# Nanobody variants against the transcription repressor NadR

An aspartate on a helix of the target sits at the heart of this site, where it meets both an arginine and a threonine of the nanobody. The target is the transcription repressor NadR from Synergistota, and the sequence used may be one domain of it.

Target sequence: MGREERLNGLLEALESSEEPLSGGALAERLGVSRQAIVQDVATLRGRGVPVVAMSRGYRVDRSQDRPRRVMAVCHQAEQLYDELDLIVSLGGRVVDVFIDHPIYGEIRGNVDVSTGEEVRRFMTLMETTGRRPLLGLSGGFHLHTVEADSEELLDGIEEGLRQSGFLARF

Starting nanobody: EVQLVESGGGLVQPGRSLTLSCAASGFTIDYATMGWYRQAPGKQRELVAAINLIGNTYADSVKGRFTISRDNAKNSIYLQMNSLRPEDTALYYCARSLGPSPNAITVWGQGTQVTVSS

Predicted structure:
């Protein structure tokens, strides 16, 4: 097996797996040493393949290929659930929330919700900790990074937000 | 599928009470903005009461007589209607609004009829 064929086999193994693959499992599968796997992963990374090394092994970060768009919104805190639920119901993932604070600059928090159930859990966490949403620091204005499977889905999400009155006016 | 199903309407005499119920499915009402609307014959649909995370709002014509409430365990909202008047006669709708705009995406129930007459 040539070196290029081995690298393609490694990439195919990583891309077909939803779980991280250990260096030992990859070595056995490809018929090489664990040291060779380390070198092959480094080669793939050098070629721009987004291989992530973690405690349980290696995986390819598939989220790099999905379109993302920053959407500016403005609403009161009691409408946060309705906003997030609208985005996910239209096929979006809400990656984060951030504001541009006039004194402290950008303040950013992770959100990472893709389903109505995840949105509900996020709301429950905020309620039980007594924490307030970032939008309260900016008078209701805030931004989201929204991720979806296509630009068409992102267009639909933005239109839904506009129709419902969530999009910020500049 | 998101659905809202109203119940509890009927024919009642003036001065009596009714409780309307709205059962929601396909979403969790815990944090949602929801409301009761009504439409009398020949009139436009109007907001009666709304509930959100912070509080309740009421149309002036029903303040002190109607109370909106939420039961998260039953995924339902209610409208307690006291001291009913003939002008309260209408088709009552439960609704869920997904934003502050008058054009916001809104899910409507099919309605329950309330008739107040002697």
């Amino acid at each position: 097996m040539g070196r290029e064929e081995r690298l393609n086999g490694l990439l195919e193994a990583l891309e077909s797996s939803e779980e991280p693959l250990s260096g030992g499992a990859l070595a056995e599968r490809l018929g090489v040493s664990r040291q060779a796997i380390v070198q092959d992963v480094a080669t793939l990374r050098g070629r721009g393949v987004p291989v992530v090394a973690m405690s349980r092994g290696y995986r390819v970060d598939r989220s790099q290929d999905r379109p993302r768009r920053v959407m500016a919104v403005c609403h009161q805190a009691e409408q946060l659930y309705d906003e997030l639920d609208l985005i996910v119901s239209l096929g979006g993932r809400v990656v984060d929330v951030f504001i541009d604070h006039p004194i402290y600059g950008e303040i950013r928090g992770n959100v990472d919700v893709s389903t109505g159930e995840e949105v509900r859990r996020f709301m429950t966490l905020m309620e039980t900790t007594g924490r307030r949403p970032l939008l309260g620091l900016s008078g209701g204005f805030h931004l989201h990074t929204v991720e979806a499977d296509s630009e068409e889905l992102l267009d639909g999400i933005e239109e839904g937000l506009r129709q419902s009155g969530f999009l910020a006016r500049f | 599928e998101v659905q809202l199903v109203e119940s509890g309407g009927g024919l009642v005499q003036p001065g009596r009470s009714l409780t309307l119920s709205c059962a929601a499915s396909g979403f969790t009402i815990d944090y949602a903005t929801m409301g009761w609307y009504r439409q009398a014959p020949g009139k436009q649909r109007e907001l009666v009461a709304a509930i959100n995370l912070i509080g309740n709002t009421y149309a002036d014509s029903v303040k002190g007589r109607f109370t909106i409430s939420r039961d998260n365990a039953k995924n339902s909202i209610y409208l307690q209607m006291n001291s009913l008047r003939p002008e309260d006669t209408a088709l009552y709708y439960c609704a869920r609004s997904l934003g502050p705009s008058p054009n916001a995406i809104t899910v409507w129930g099919q309605g329950t009829q309330v008739t107040v007459s002697s």

All structures and all effects on binding described here are computed by a model that judges the interface, and none is measured. Residues are numbered sequentially along each chain, without an antibody numbering scheme.

In the starting complex, target Asp82 forms hydrogen bonds with binder Thr33 and, like nearby Asp85, a salt bridge with binder Arg96. CDR1 also reaches the target's helical stretch from Arg120 to Glu127, CDR2 rests against Glu78, and CDR3 covers the helix end and loop around Ser164. Each design adds a mutation in the nanobody to the parent sequence, meaning the best design so far, and is compared with it.

## L98Y

The CDR3 mutation L98Y is predicted to stabilize the complex. Leucine lies against target Asp82, whereas tyrosine contacts Asp85 and Leu86, a helical turn farther along, and keeps the backbone hydrogen bond to target Ser164. The longer aromatic side chain probably gains by reaching the nonpolar surface of Leu86. L98Y enters the parent sequence.

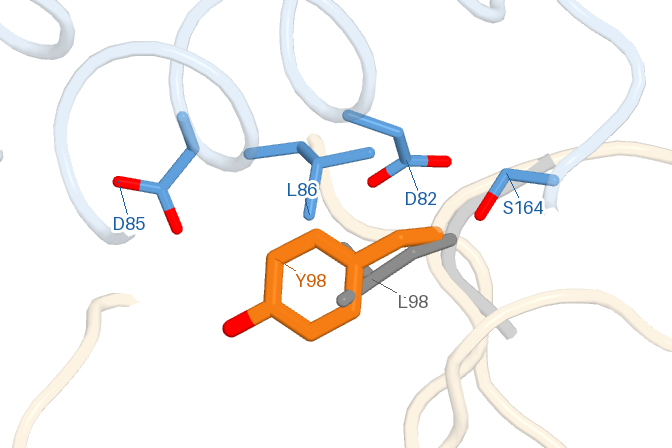
L98Y, with the old side chain in gray, the new one in orange, and target Asp82, Asp85, Leu86 and Ser164 in blue. These views use one predicted model apiece and draw its polar contacts as dashes; a bond that most other predictions lack is treated as absent in the text.

## Y31F

With Y31F in CDR1, computed binding is essentially unchanged. Tyrosine lies against target Tyr81, Met123 and Glu127 and forms hydrogen bonds with Thr124 and Glu127. Phenylalanine retains only the Tyr81 and Met123 contacts, and elsewhere binder Leu53 parts from target Glu78. The hydroxyl seems to add little, perhaps because water can satisfy the same polar groups. The parent sequence keeps Tyr31.

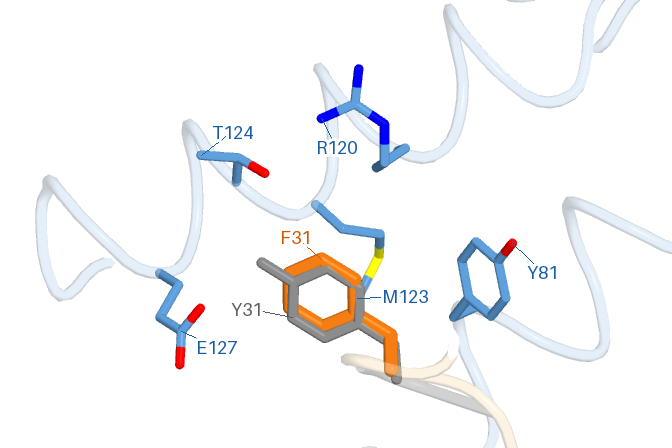
Y31F beside target Tyr81, Arg120, Met123, Thr124 and Glu127.

## G99T

G99T makes the nanobody far less likely to bind, by the model. Gly99 in CDR3 only grazes target Asp82, Ser164 and Phe166, and the threonine design cannot be placed reliably on the target. Such light contacts do not explain the loss. The loop may need a backbone shape that glycine allows, or it may lack room for a branched side chain. Gly99 stays.

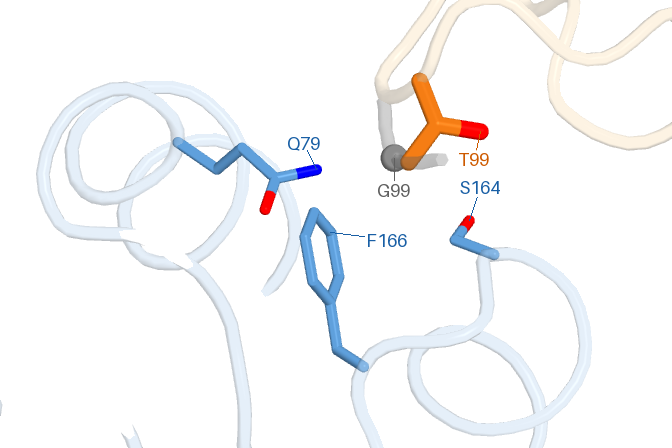
G99T with target Gln79, Ser164 and Phe166.

## Y98R

Predicted binding is much weaker with Y98R. The ring that rests on target Asp85 and Leu86 is gone, and the model finds no dependable arrangement of the complex. Although a positive charge might seem to suit the nearby aspartates, flexible arginine is probably a poor cover for Leu86. The mutation is dropped.

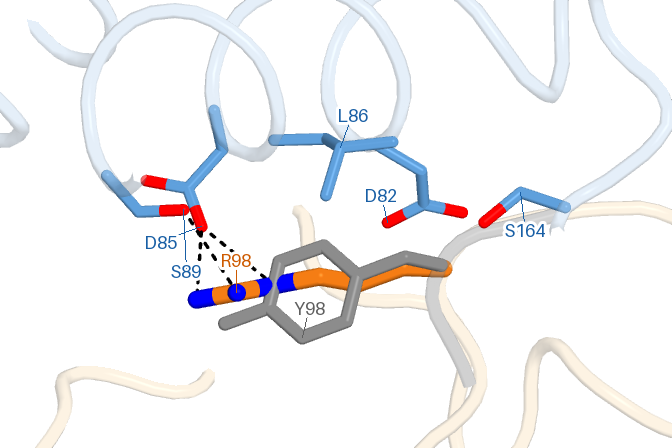
Y98R near target Asp82, Asp85, Leu86, Ser89 and Ser164.

## Y98K

The Y98K design ranks far lower than the parent sequence and is set aside. Its placement is too uncertain to show what replaces the tyrosine's contacts with target Asp85 and Leu86. Together with arginine, lysine suggests that complementary charge cannot substitute for a well-fitted nonpolar surface at this position.

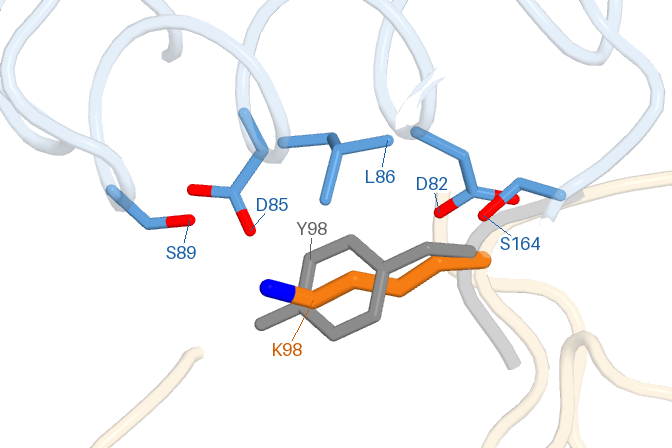
Y98K near target Asp82, Asp85, Leu86, Ser89 and Ser164.

## Y98A

Computed binding goes down sharply with Y98A. No trustworthy complex emerges, but a methyl group is presumably too short to reach target Asp85 and Leu86 as tyrosine does. Because alanine is neutral, added charge cannot be the only way to weaken this position. Tyr98 remains.

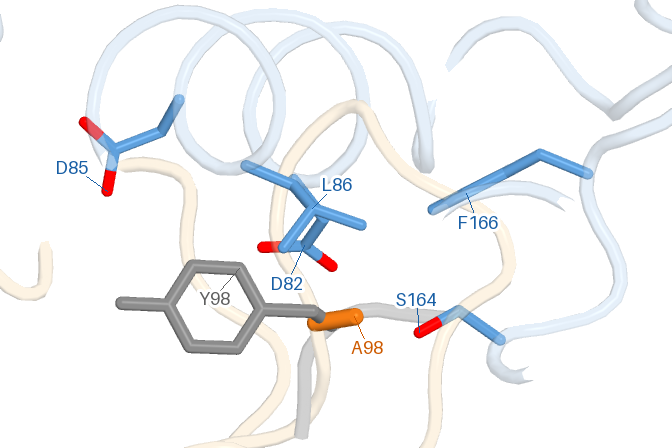
Y98A laid onto the earlier design's pose, with target Asp82, Asp85, Leu86, Ser164 and Phe166.

## I54N

In CDR2, I54N is predicted to destabilize the complex severely. Isoleucine leans on target Glu78, while the asparagine design has no well-defined binding mode. An amide here might give up its water without finding a good partner, or disturb the loop, but the contacts do not settle this. The parent sequence is unchanged.

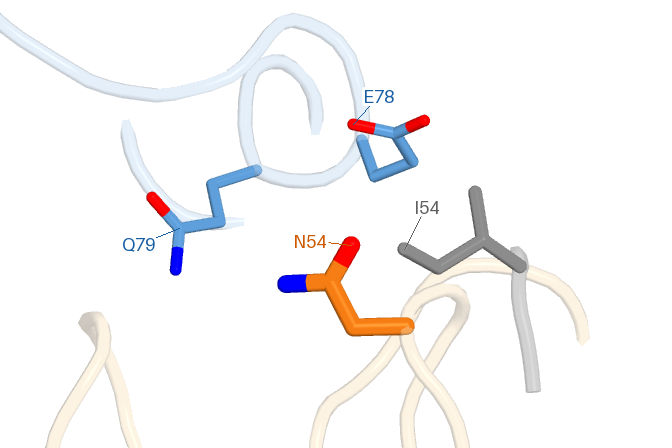
I54N with target Glu78 and Gln79.

## R96Q

R96Q, at the base of CDR3, gives far weaker predicted binding. Arginine forms salt bridges with target Asp82 and Asp85, which share a face of their helix. With glutamine, the model cannot position the nanobody with any certainty. The shorter, neutral side chain probably fails to span the acidic pair or offset its charge, and Arg96 is retained.

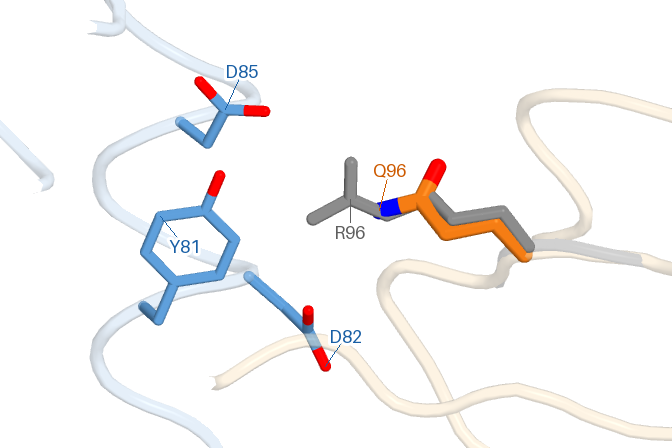
R96Q superimposed on the earlier design's pose, with target Tyr81, Asp82 and Asp85.

## I54G

Computed binding goes up with I54G. Where isoleucine rests against target Glu78, glycine hardly meets it, so new contacts at this position do not account for the gain. Since asparagine does so poorly, simply removing a hydrophobic group is unlikely to be the reason. Glycine may instead let the CDR2 turn take a less strained shape. The parent sequence now carries L98Y and I54G.

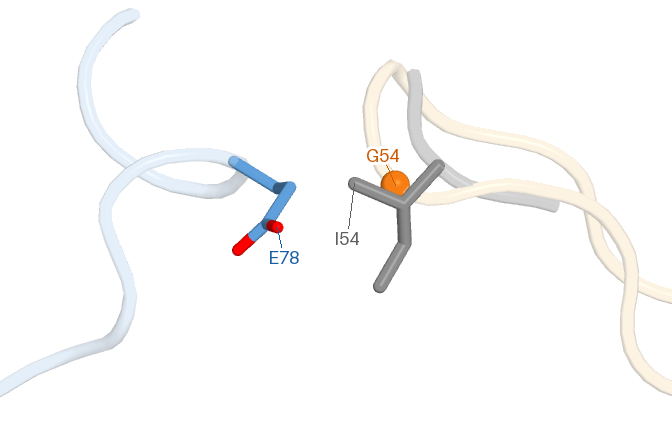
I54G next to target Glu78.

## Y31V

The Y31V design ranks lower. In the current parent sequence, Tyr31 touches target Tyr81, Arg120, Met123 and Glu127 and forms hydrogen bonds with Thr124 and Glu127. Valine reaches only Tyr81. Given that phenylalanine is tolerated, the loss probably reflects the missing ring and its reach toward Met123 more than the missing hydroxyl. Tyr31 stays.

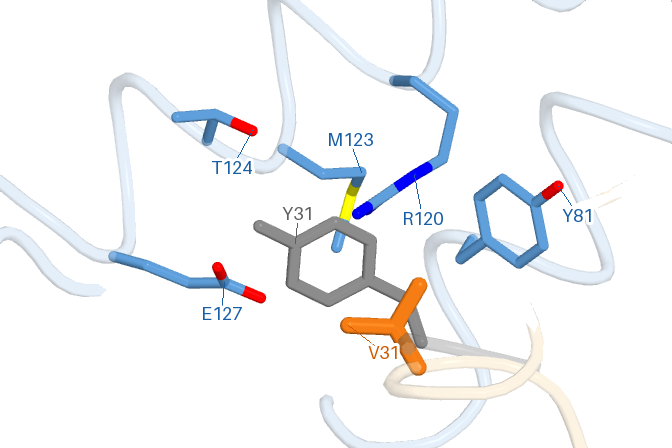
Y31V beside target Tyr81, Arg120, Met123, Thr124 and Glu127.

## S101F

By the model, the S101F design is much less likely to bind. Ser101 in CDR3 sits close against target Ser164, their backbones joined by a hydrogen bond, and it also bonds to the backbone of target Gln163. The phenylalanine design yields no credible placement. Its bulky ring lacks a hydroxyl and may force the two backbones apart. The mutation is not kept.

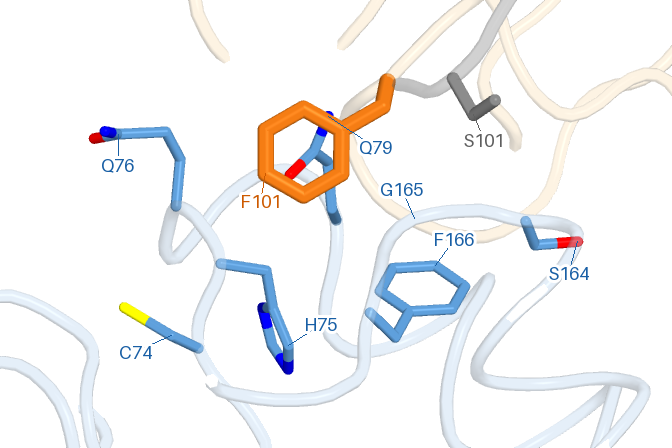
S101F laid onto the earlier design's pose, with target residues including His75, Gln79, Ser164 and Phe166.

## Y98I

Y98I is predicted to destabilize the complex greatly. The tyrosine it replaces lies on target Asp85 and Leu86, and the new complex is too uncertain for contacts to be assigned. Hydrophobicity alone appears insufficient: isoleucine branches next to the backbone and probably lacks the ring's reach and flat shape. The parent sequence keeps Tyr98.

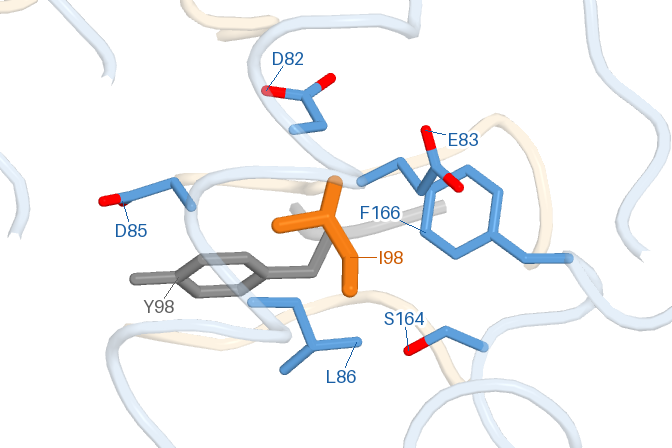
Y98I superimposed on the earlier design's pose, with target Asp82, Glu83, Asp85, Leu86, Ser164 and Phe166.

## S97I

Predicted binding is stronger with S97I in CDR3. Serine and isoleucine both make only marginal contact with target Asp82, so the interface offers no direct explanation. Isoleucine favors an extended backbone and may help to hold its neighbors, binder Arg96 and Tyr98, in place. S97I joins L98Y and I54G in the parent sequence.

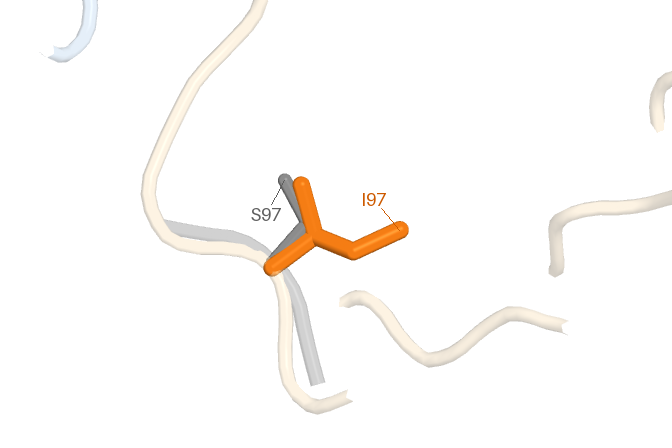
S97I, with no target residue close enough to be drawn.

## I97Y

With I97Y, computed binding goes down. Tyrosine, like isoleucine, merely brushes target Asp82, and the contacts again leave the result unexplained. Added bulk is evidently not enough, and the ring may fit less well within the nanobody's own structure. Ile97 is retained.

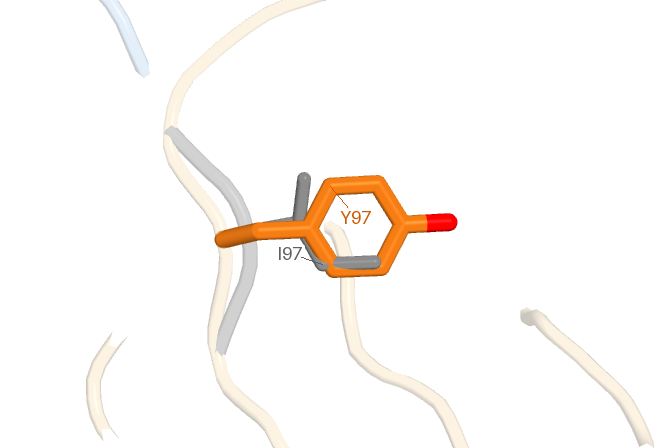
I97Y, with no target residue near enough to be shown.

## Y98V

The Y98V design ranks far below the parent sequence. Valine still touches target Leu86 and gains Phe166, but it loses the tyrosine's contact with Asp85 and the backbone hydrogen bond to Ser164. Binder Pro100 also leaves target Gln79. These changes suggest that CDR3 shifts around the shorter side chain, at a cost to the rest of the loop. Tyr98 remains.

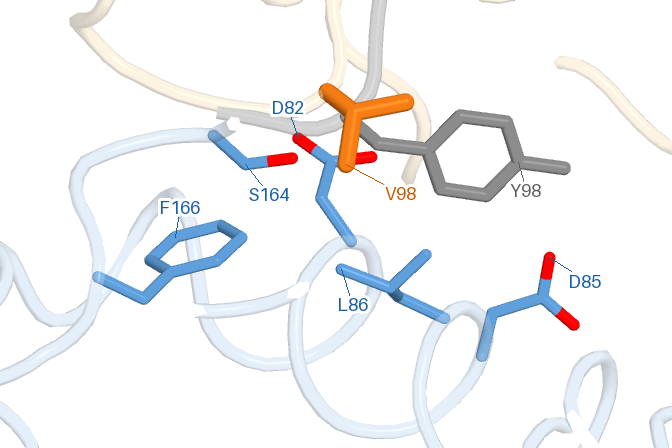
Y98V among target Asp82, Asp85, Leu86, Ser164 and Phe166.

## T28R

T28R in CDR1 leaves predicted binding about the same. Arginine lies against target Arg120 as threonine does, and binder Tyr31 picks up a contact with that residue. Any benefit may be offset by bringing like charges together, or this edge of the site may simply matter little. The mutation is not carried forward.

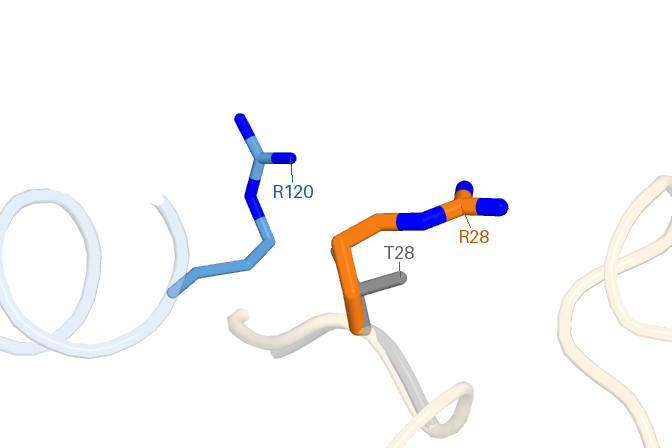
T28R next to target Arg120.

## I54G, S97I and L98Y together

The best design of the series combines I54G, S97I and L98Y. It ranks far higher than the starting nanobody, and its interface is predicted with confidence.

Final nanobody: EVQLVESGGGLVQPGRSLTLSCAASGFTIDYATMGWYRQAPGKQRELVAAINLGGNTYADSVKGRFTISRDNAKNSIYLQMNSLRPEDTALYYCARIYGPSPNAITVWGQGTQVTVSS

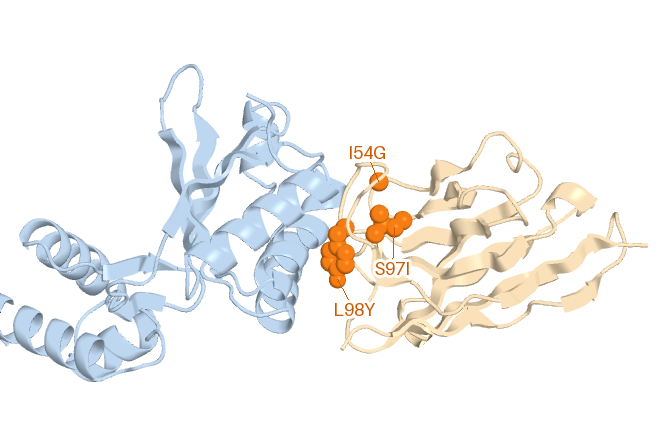
The whole final complex, with the target in pale blue, the binder in pale orange, and the side chains that differ from the start as orange spheres.

## What the target wants from a binder

The predictions favor a binder that meets the target's acidic helix with charge and aromatic surface at separate positions. Binder Arg96 pairs with target Asp82 and Asp85, while binder Tyr98 covers Asp85 and Leu86. Leucine is a weaker option at position 98, and arginine, lysine, alanine, isoleucine and valine all fall far below tyrosine. In CDR1, position 31 is best filled by tyrosine or phenylalanine, whose rings span target Tyr81 and Met123.

Around target Gln163 and Ser164, the model favors a closely fitted CDR3 that keeps the small residues Gly99 and Ser101. Backbone hydrogen bonds from binder Tyr98, Ser101, Asn103 and Ile105 line this part of the final interface. Positions with little direct contact also matter, with glycine preferred at 54 and isoleucine at 97, possibly through loop shape, whereas position 28 accepts threonine or arginine. The mutations to avoid, on these predictions, are those that neutralize Arg96, remove the ring at 31 or 98, add bulk at 99 or 101, or place asparagine at 54 or tyrosine at 97.